User: The target is a ribonucleoprotein from the Asgard group: MSSTAGSRFFKEMSGLLDAKIKVITKTKIYEGTLLGFDRNTMSIVLSNAEDDEGIEYIKIIIFGNNILELIETGKAFDLKALSDDLAKLFPKGEVTYSPEARSIMVLNKIKVTEYGVEGTGPLAERVRQVYDRFVEKLEKETISEEEMRLE
The starting design is a 65-residue minibinder: SELKRMSVLELLRRMKALYKAIMAIPDKKSPESQALRRMWRATKKRLMLARKGYPGINPNDPAAQ

Structure prediction before any mutation:
């Protein structure tokens, strides 16, 4: 019972990686992309962050004892969801997601990241079809048709 | 160059930000507007390649150097 509760918290925090989050602290409110967190202290790293005074940060580390709330405010590239989509189309054990490497491996040959698909051959092309479909959904949720068609 | 080091989501957000900046400039012929429009077109071109799974340069991968 206790190990299941701790594992669920870690799973939820891992799901926020690469998401846009709002961080309410004792002094300021920050918004940025969650790059990582320390499970022991709950300190976090944000990239491309902005505070409530409009000051921008390439990276900022916020120590856990100053954090009051983490709020998901924007969709991230959800590599876990993409790995689940891939796992539906490939045999069991052929799709491996590594949060630490921020990558998915298919058949130990095809590498998938938020930057694209690395590999060649028919299996790589099947992976690219899934990738393209996933990104199309992300595109529709992120940017309007008008913004994509600039005149 | 810099665009190849951006993830798919970073490219999408960049296009949205560029669109907002372009719409804030009423004179489409101004050098400022034209520069932003060139950046938007370059970003879209990179996004179309990345969307088809042609990877950029992952800045966290030392083997890519």
């Amino acid at each position: 019972m206790s190990s299941t509760a701790g594992s669920r918290f870690f799973k939820e925090m891992s799901g926020l990686l690469d998401a846009k989050i709002k961080v309410i602290t004792k002094t300021k409110i920050y918004e940025g992309t969650l790059l990582g967190f320390d499970r022991n202290t709950m300190s976090i790293v944000l990239s491309n962050a902005e505070d409530d005074e409009g000051i921008e940060y390439i990276k900022i580390i916020i120590f856990g004892n100053n954090i009051l709330e983490l709020i998901e405010t924007g969709k991230a590239f959800d590599l876990k969801a993409l790995s689940d989509d891939l796992a539906k189309l490939f045999p069991k054990g052929e799709v491996t997601y590594s949060p630490e490497a921020r990558s998915i491996m298919v058949l130990n040959k095809i590498k998938v990241t938020e930057y694209g698909v690395e590999g060649t051959g028919p299996l790589a092309e099947r992976v690219r079809q899934v990738y393209d479909r996933f990104v199309e959904k992300l595109e529709k949720e992120t940017i309007s048709e008008e913004e994509m068609r600039l005149e | 160059s810099e665009l190849k080091r951006m993830s798919v989501l970073e490219l999408l957000r960049r296009m949205k930000a560029l669109y907002k900046a372009i719409m804030a400039i009423p004179d489409k012929k101004s050098p400022e507007s034209q520069a932003l429009r060139r950046m938007w077109r370059a970003t879209k071109k990179r996004l179309m390649l990345a969307r088809k799974g042609y990877p950029g340069i992952n800045p966290n991968d030392p083997a890519a150097q």
How does it sit?

Model: Its first helix lays V8, L9 and L12 against a largely hydrophobic target patch around F77, V135 and L138. Binder Y19 and W40 meet the target's C-terminal stretch, while the loop after the second helix runs past target Y115. All structures and outcomes here are predictions, with no affinity measurements behind them.

User: What happens with L12P, K28D and N58I?

Model: L12 rests on target L138, E139 and T142, K28 grazes E151, and N58 lies against Y115. The variant ranks much lower and has no reliable pose. Proline probably disrupts the first helix, though its effect is not isolated.

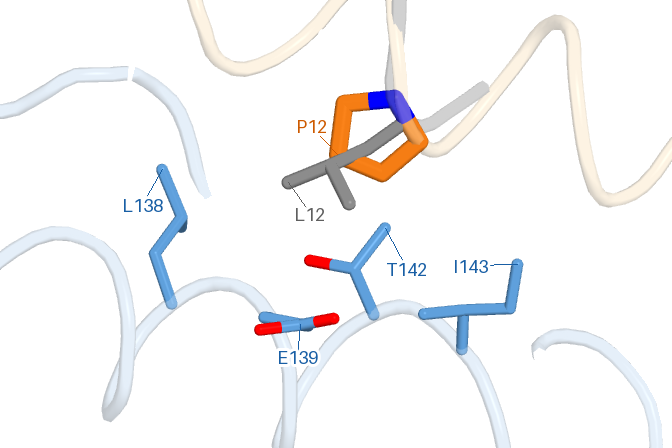
L12P overlaid on the earlier pose, with the old side chain gray, the new one orange, and target L138, E139, T142 and I143 blue. Dashes in these pictures mark polar contacts in a single prediction; the discussion ignores those that don't recur across predictions.

User: And L12A, R37K and P55K?

Model: Besides L12, these alter R37, which skims target L150 and E151, and loop residue P55, which covers G116, V117 and E118. This ranks far lower. K37 meets target L150, but A12 keeps only T142 and K55 only E118, suggesting that lost packing is costly.

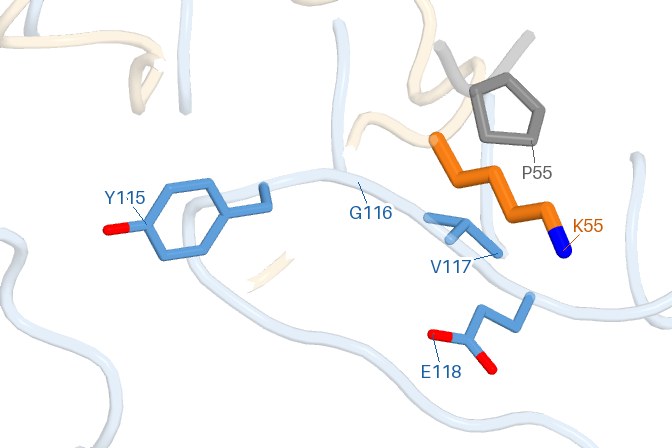
P55K beside target Y115, G116, V117 and E118.

User: What about R37A, M48L and A50G?

Model: These second-helix residues touch the target lightly: R37 at L150 and E151, M48 at E139 and M148, A50 at Y131. The ranking is much lower. Binder V8, L12 and R51 all lose contacts, perhaps because glycine loosens the helical scaffold.

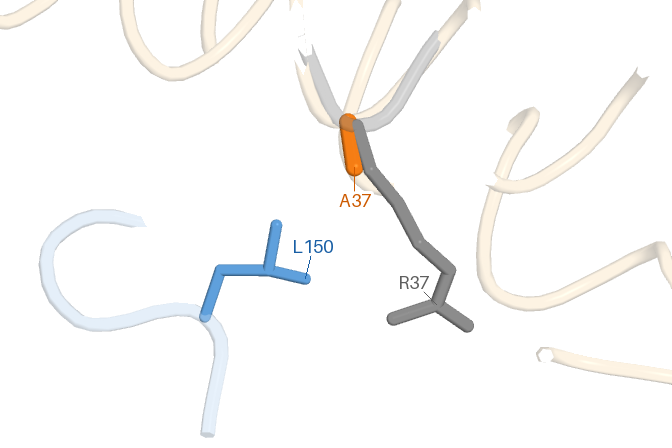
R37A near target L150, with the old binder overlaid on the new pose.

User: What does R51K do alone?

Model: R51, on the second helix, forms salt bridges with target D132 and E139 and leans on V135 and E136. The variant ranks about level, so the start remains the working design. Lysine keeps the E139 bridge and V135 contact, which apparently suffices.

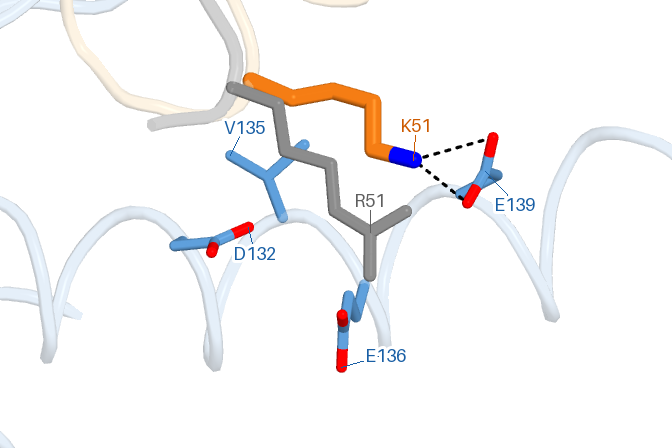
R51K among target D132, V135, E136 and E139.

User: How do L47P, N58I and P59E fare?

Model: L47 sits against target M148, and N58 and P59 against Y115. They rank far lower, with no dependable placement. Proline may break the second helix, and the loop substitutions could also contribute.

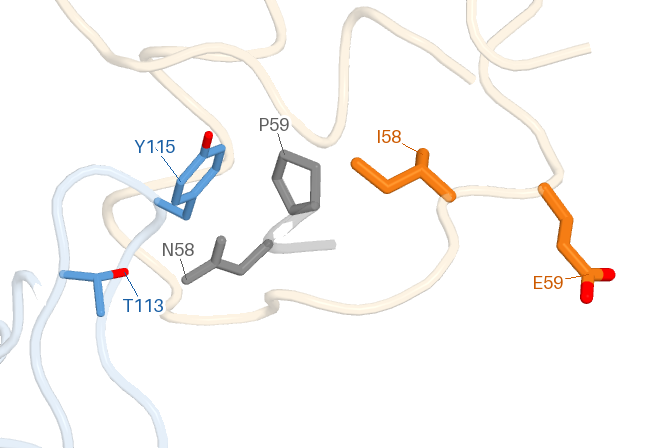
N58I and P59E overlaid on the earlier pose near target T113 and Y115.

User: And L12M, K44E and D61S?

Model: L12 occupies the hydrophobic patch, K44 hydrogen-bonds to the target's M148 backbone, and D61 pairs with K111. This variant ranks much lower. Methionine reaches more target residues, but E44 and S61 disengage, and binder K16 loses its bridge to E147. Glutamate plausibly suits this acidic target region poorly.

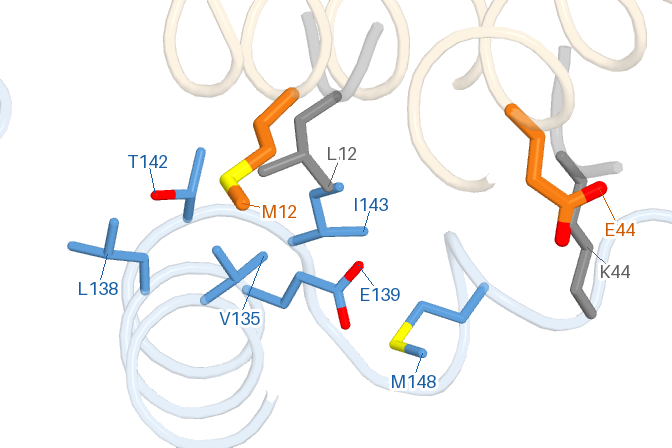
L12M and K44E with target L138, E139, T142 and M148.

User: What about L12K, P55A and I57L?

Model: L12 contacts target L138, E139 and T142, P55 covers G116 through E118, and I57 brushes Y115. The result ranks far lower, and its pose is uncertain. Burying a charge at position 12 is one likely cost.

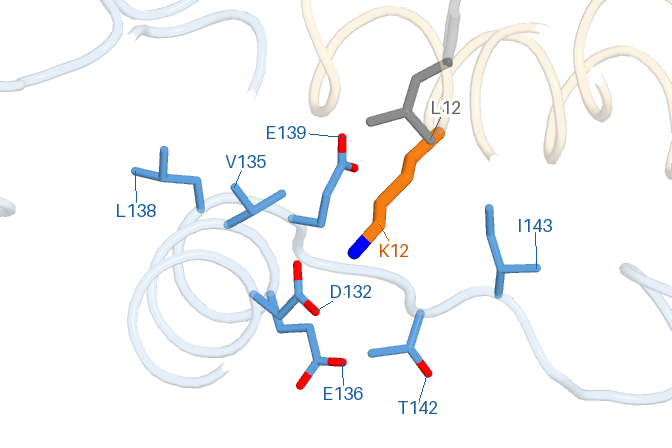
L12K with target V135, L138, E139 and T142.

User: What follows from L9A, R51E and N58L?

Model: L9 nestles against target A76, F77 and L138, R51 bridges D132 and E139, and N58 meets Y115. Together the substitutions rank much lower. No trustworthy pose emerges; repulsion between E51 and the target's acids could explain that.

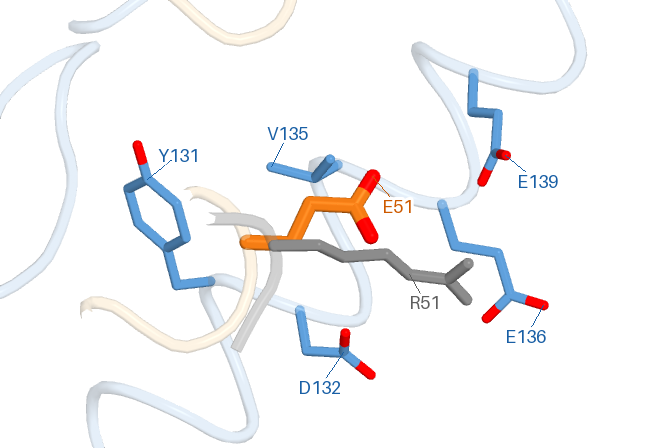
R51E overlaid on the earlier pose near target D132, E136 and E139.

User: And L12E, M15F and Y19K?

Model: Along the first helix, L12 fills the patch, M15 touches target M148, and Y19 hydrogen-bonds to E146 while lying against E147 and L150. This ranks far lower, without a credible pose. Charges replacing leucine and tyrosine probably spoil the helix's packing face.

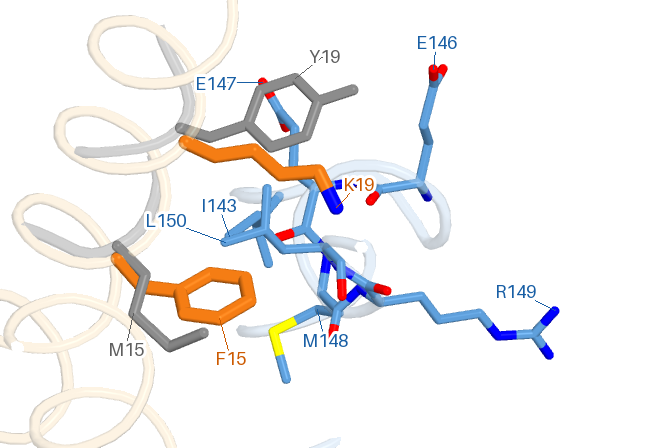
Y19K and M15F overlaid on the earlier pose near target E146, E147, M148 and L150.

User: How about M6F, P55S and D61E?

Model: In the loops, M6 grazes target Y115, P55 covers G116 through E118, and D61 pairs with K111. The variant ranks lower. F6 and S55 only skim Y115, E61 has no steady partner, and binder G56, N58 and P59 all release Y115. The loop may need proline's rigidity at 55.

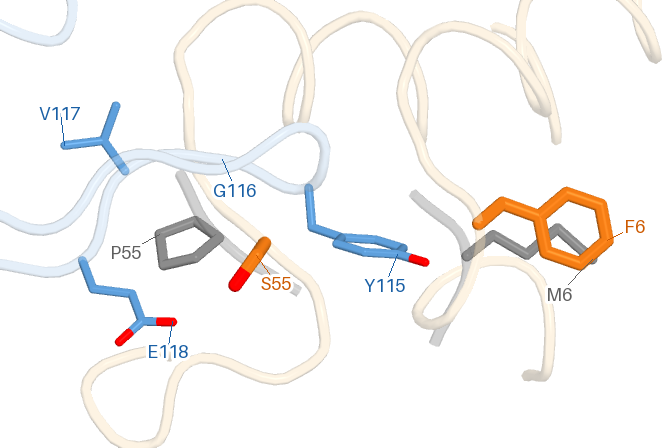
P55S and M6F with target Y115 through E118.

User: What do E2I, K45R and R51K give?

Model: E2 and K45 have no stable target contact, while R51 bridges D132 and E139. This ranks higher and becomes the working design. I2 meets target I58, R45 stays free, K51 retains E139, and binder E10 gains target T33 and S47. Since R51K alone is neutral, the benefit presumably involves one or both of the others.

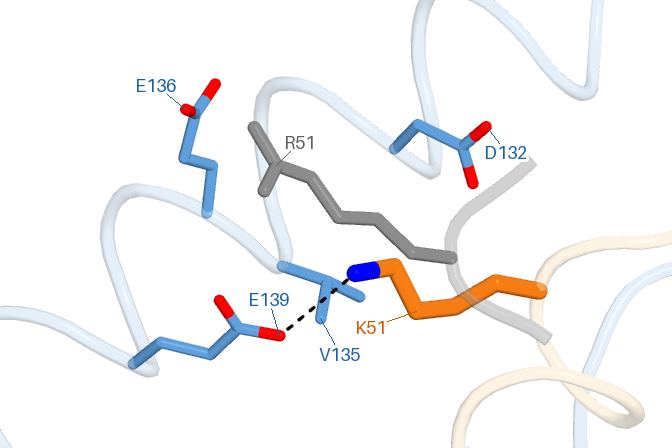
R51K beside target D132, V135, E136 and E139.

User: And P59M on that design?

Model: P59 rests on target Y115. The substitution ranks much lower. Methionine finds no lasting contact, and binder P55 leaves target G116 through E118, so in this sequence proline seems to help position the loop.

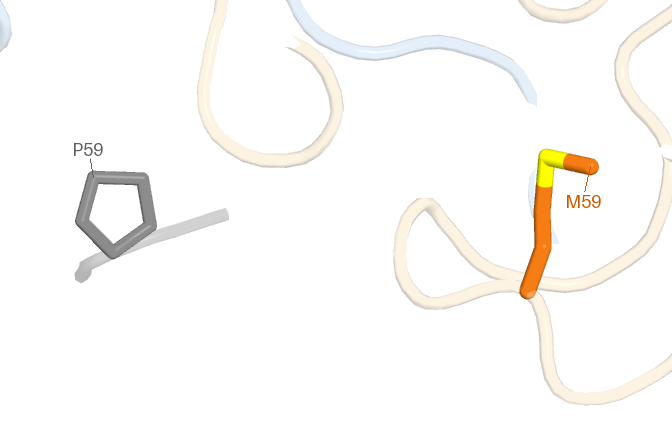
P59M, with the old binder overlaid on the new pose and no target residue close enough to draw.

User: What about R13L, K51E and K52R?

Model: R13 touches target K20 and hydrogen-bonds to the K75 backbone, K51 bridges E139, and K52 brushes R128. This ranks far lower. The pose shifts, L13 only grazes target T142, and E51 sits near E139. Charge repulsion and the lost arginine contacts are both plausible causes.

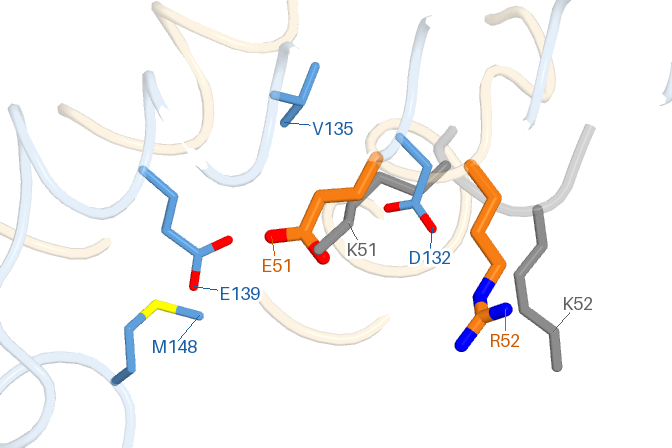
K51E and K52R near target D132, V135 and E139, with the old binder overlaid on the new pose.

User: What does L9A do alone?

Model: L9 lies against target A76, F77 and L138. The variant ranks higher, so A9 joins the working design. Alanine makes only light contact, but binder R13 gains hydrogen bonds to target T33 and the D18 backbone. A smaller side chain may let the helix settle closer. This also points toward R51E or N58L as the earlier combination's problem, although the background differs.

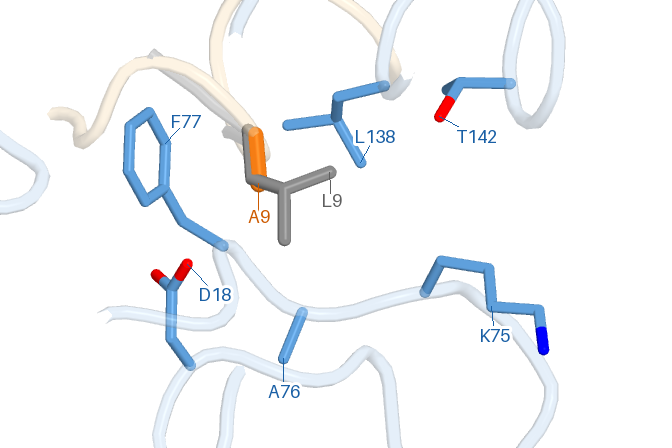
L9A with target D18, K75, A76, F77 and L138.

User: And M6Q?

Model: M6, just before the first helix, lightly touches target N48 and Y115. Glutamine ranks much lower and leaves the pose unresolved. Such faint contacts do not explain so large a drop.

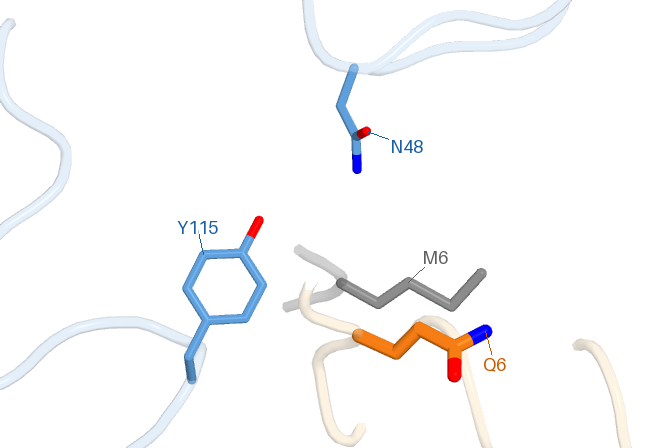
M6Q near target N48 and Y115.

User: How do A17E, A50I and P59M fare?

Model: A17 has no steady partner, A50 skims target Y115 through V117, and P59 rests on Y115. The variant ranks higher, and all three carry forward. E17 grazes target K20, I50 reaches lightly to R128 and Y131, and binder N60 hydrogen-bonds to E114. M59 now holds target Y115, so its effect appears to depend on the surrounding sequence. No single substitution can take the credit.

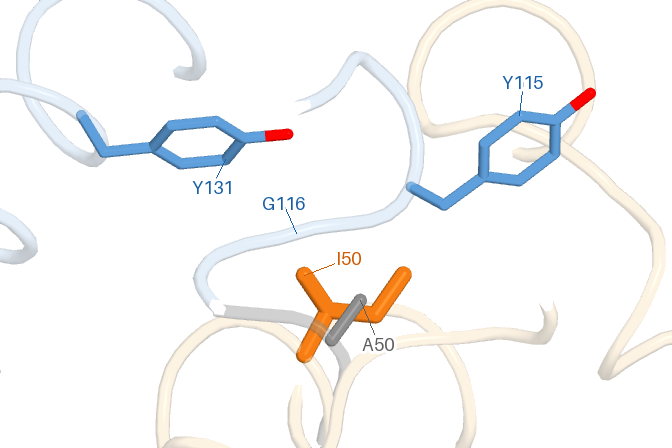
A50I with target Y115, G116 and Y131.

User: What about E10N, E17N and P55I?

Model: E10 hydrogen-bonds to target T33, S47 and N48, E17 brushes K20, and P55 covers G116 through E118. This ranks far lower. In a shifted pose, N10 and N17 bond to the target backbone at G15 and D18 respectively, while I55 disengages. Losing both the polar network and the loop packing probably outweighs those bonds.

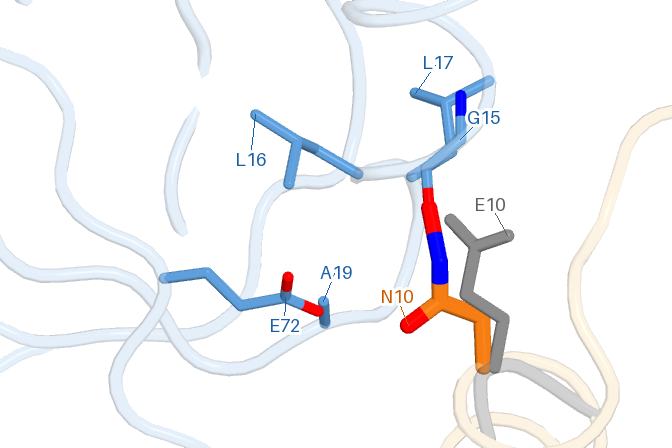
E10N near target G15, L16 and L17, with the old binder overlaid on the new pose.

User: And A9E, E10H and M59V?

Model: A9 lightly touches target D18, K75, F77 and L138, E10 holds that polar network, and M59 meets Y115. The ranking is lower. E9 presses on target L138 and V59 keeps Y115, but H10 loses the network and binder V8 leaves F77 and Y131. Bulk or charge at 9 and the missing carboxylate at 10 may both matter.

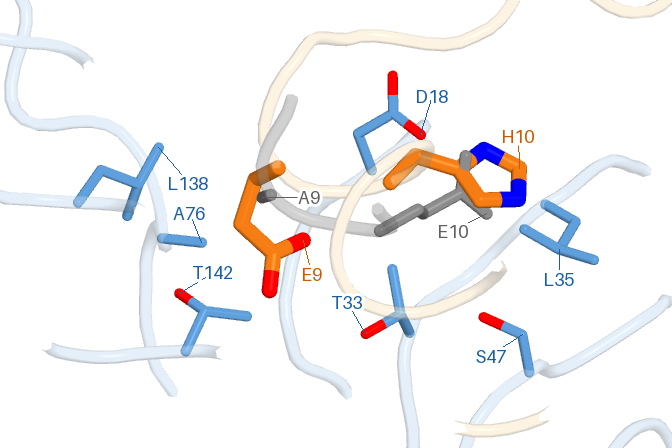
E10H and A9E with target D18, T33, S47 and L138.

User: Which design is best overall?

Model: The working design with E2I, L9A, A17E, K45R, A50I, R51K and P59M ranks far higher than the start and has a confidently predicted interface: SILKRMSVAELLRRMKELYKAIMAIPDKKSPESQALRRMWRATKRRLMLIKKGYPGINMNDPAAQ

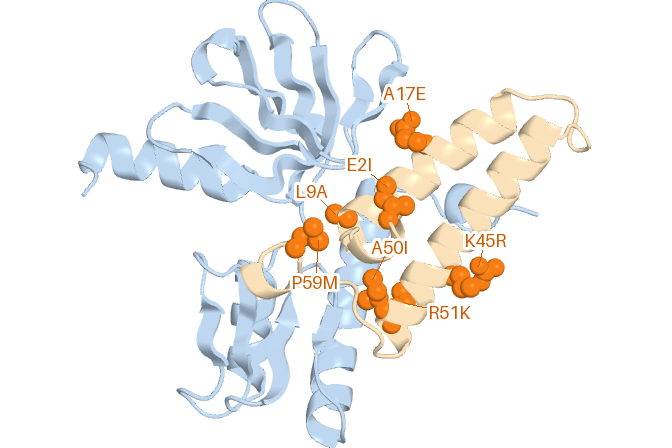
The final complex, with the target pale blue, the binder pale orange, and side chains that differ from the start as orange spheres.

User: What does this target want from a binder?

Model: The predictions favor a first helix with hydrophobic V8 and L12 on the target's F77, V135 and L138 patch, and a small residue at 9. Beside these, E10 and R13 supply hydrogen bonds around target T33. Binder M15, Y19 and W40 offer nonpolar and aromatic surfaces to the target's C-terminal stretch, while basic K16, K44 and K51 meet E147, the M148 backbone and E139. In the loops, the predictions favor keeping M6 and placing P55 over target G116 through E118, with position 59 depending on context.

They disfavor helix prolines, acids at 44 or 51, and replacing E10, L12 or P55, though each of those warnings comes from variants with several substitutions.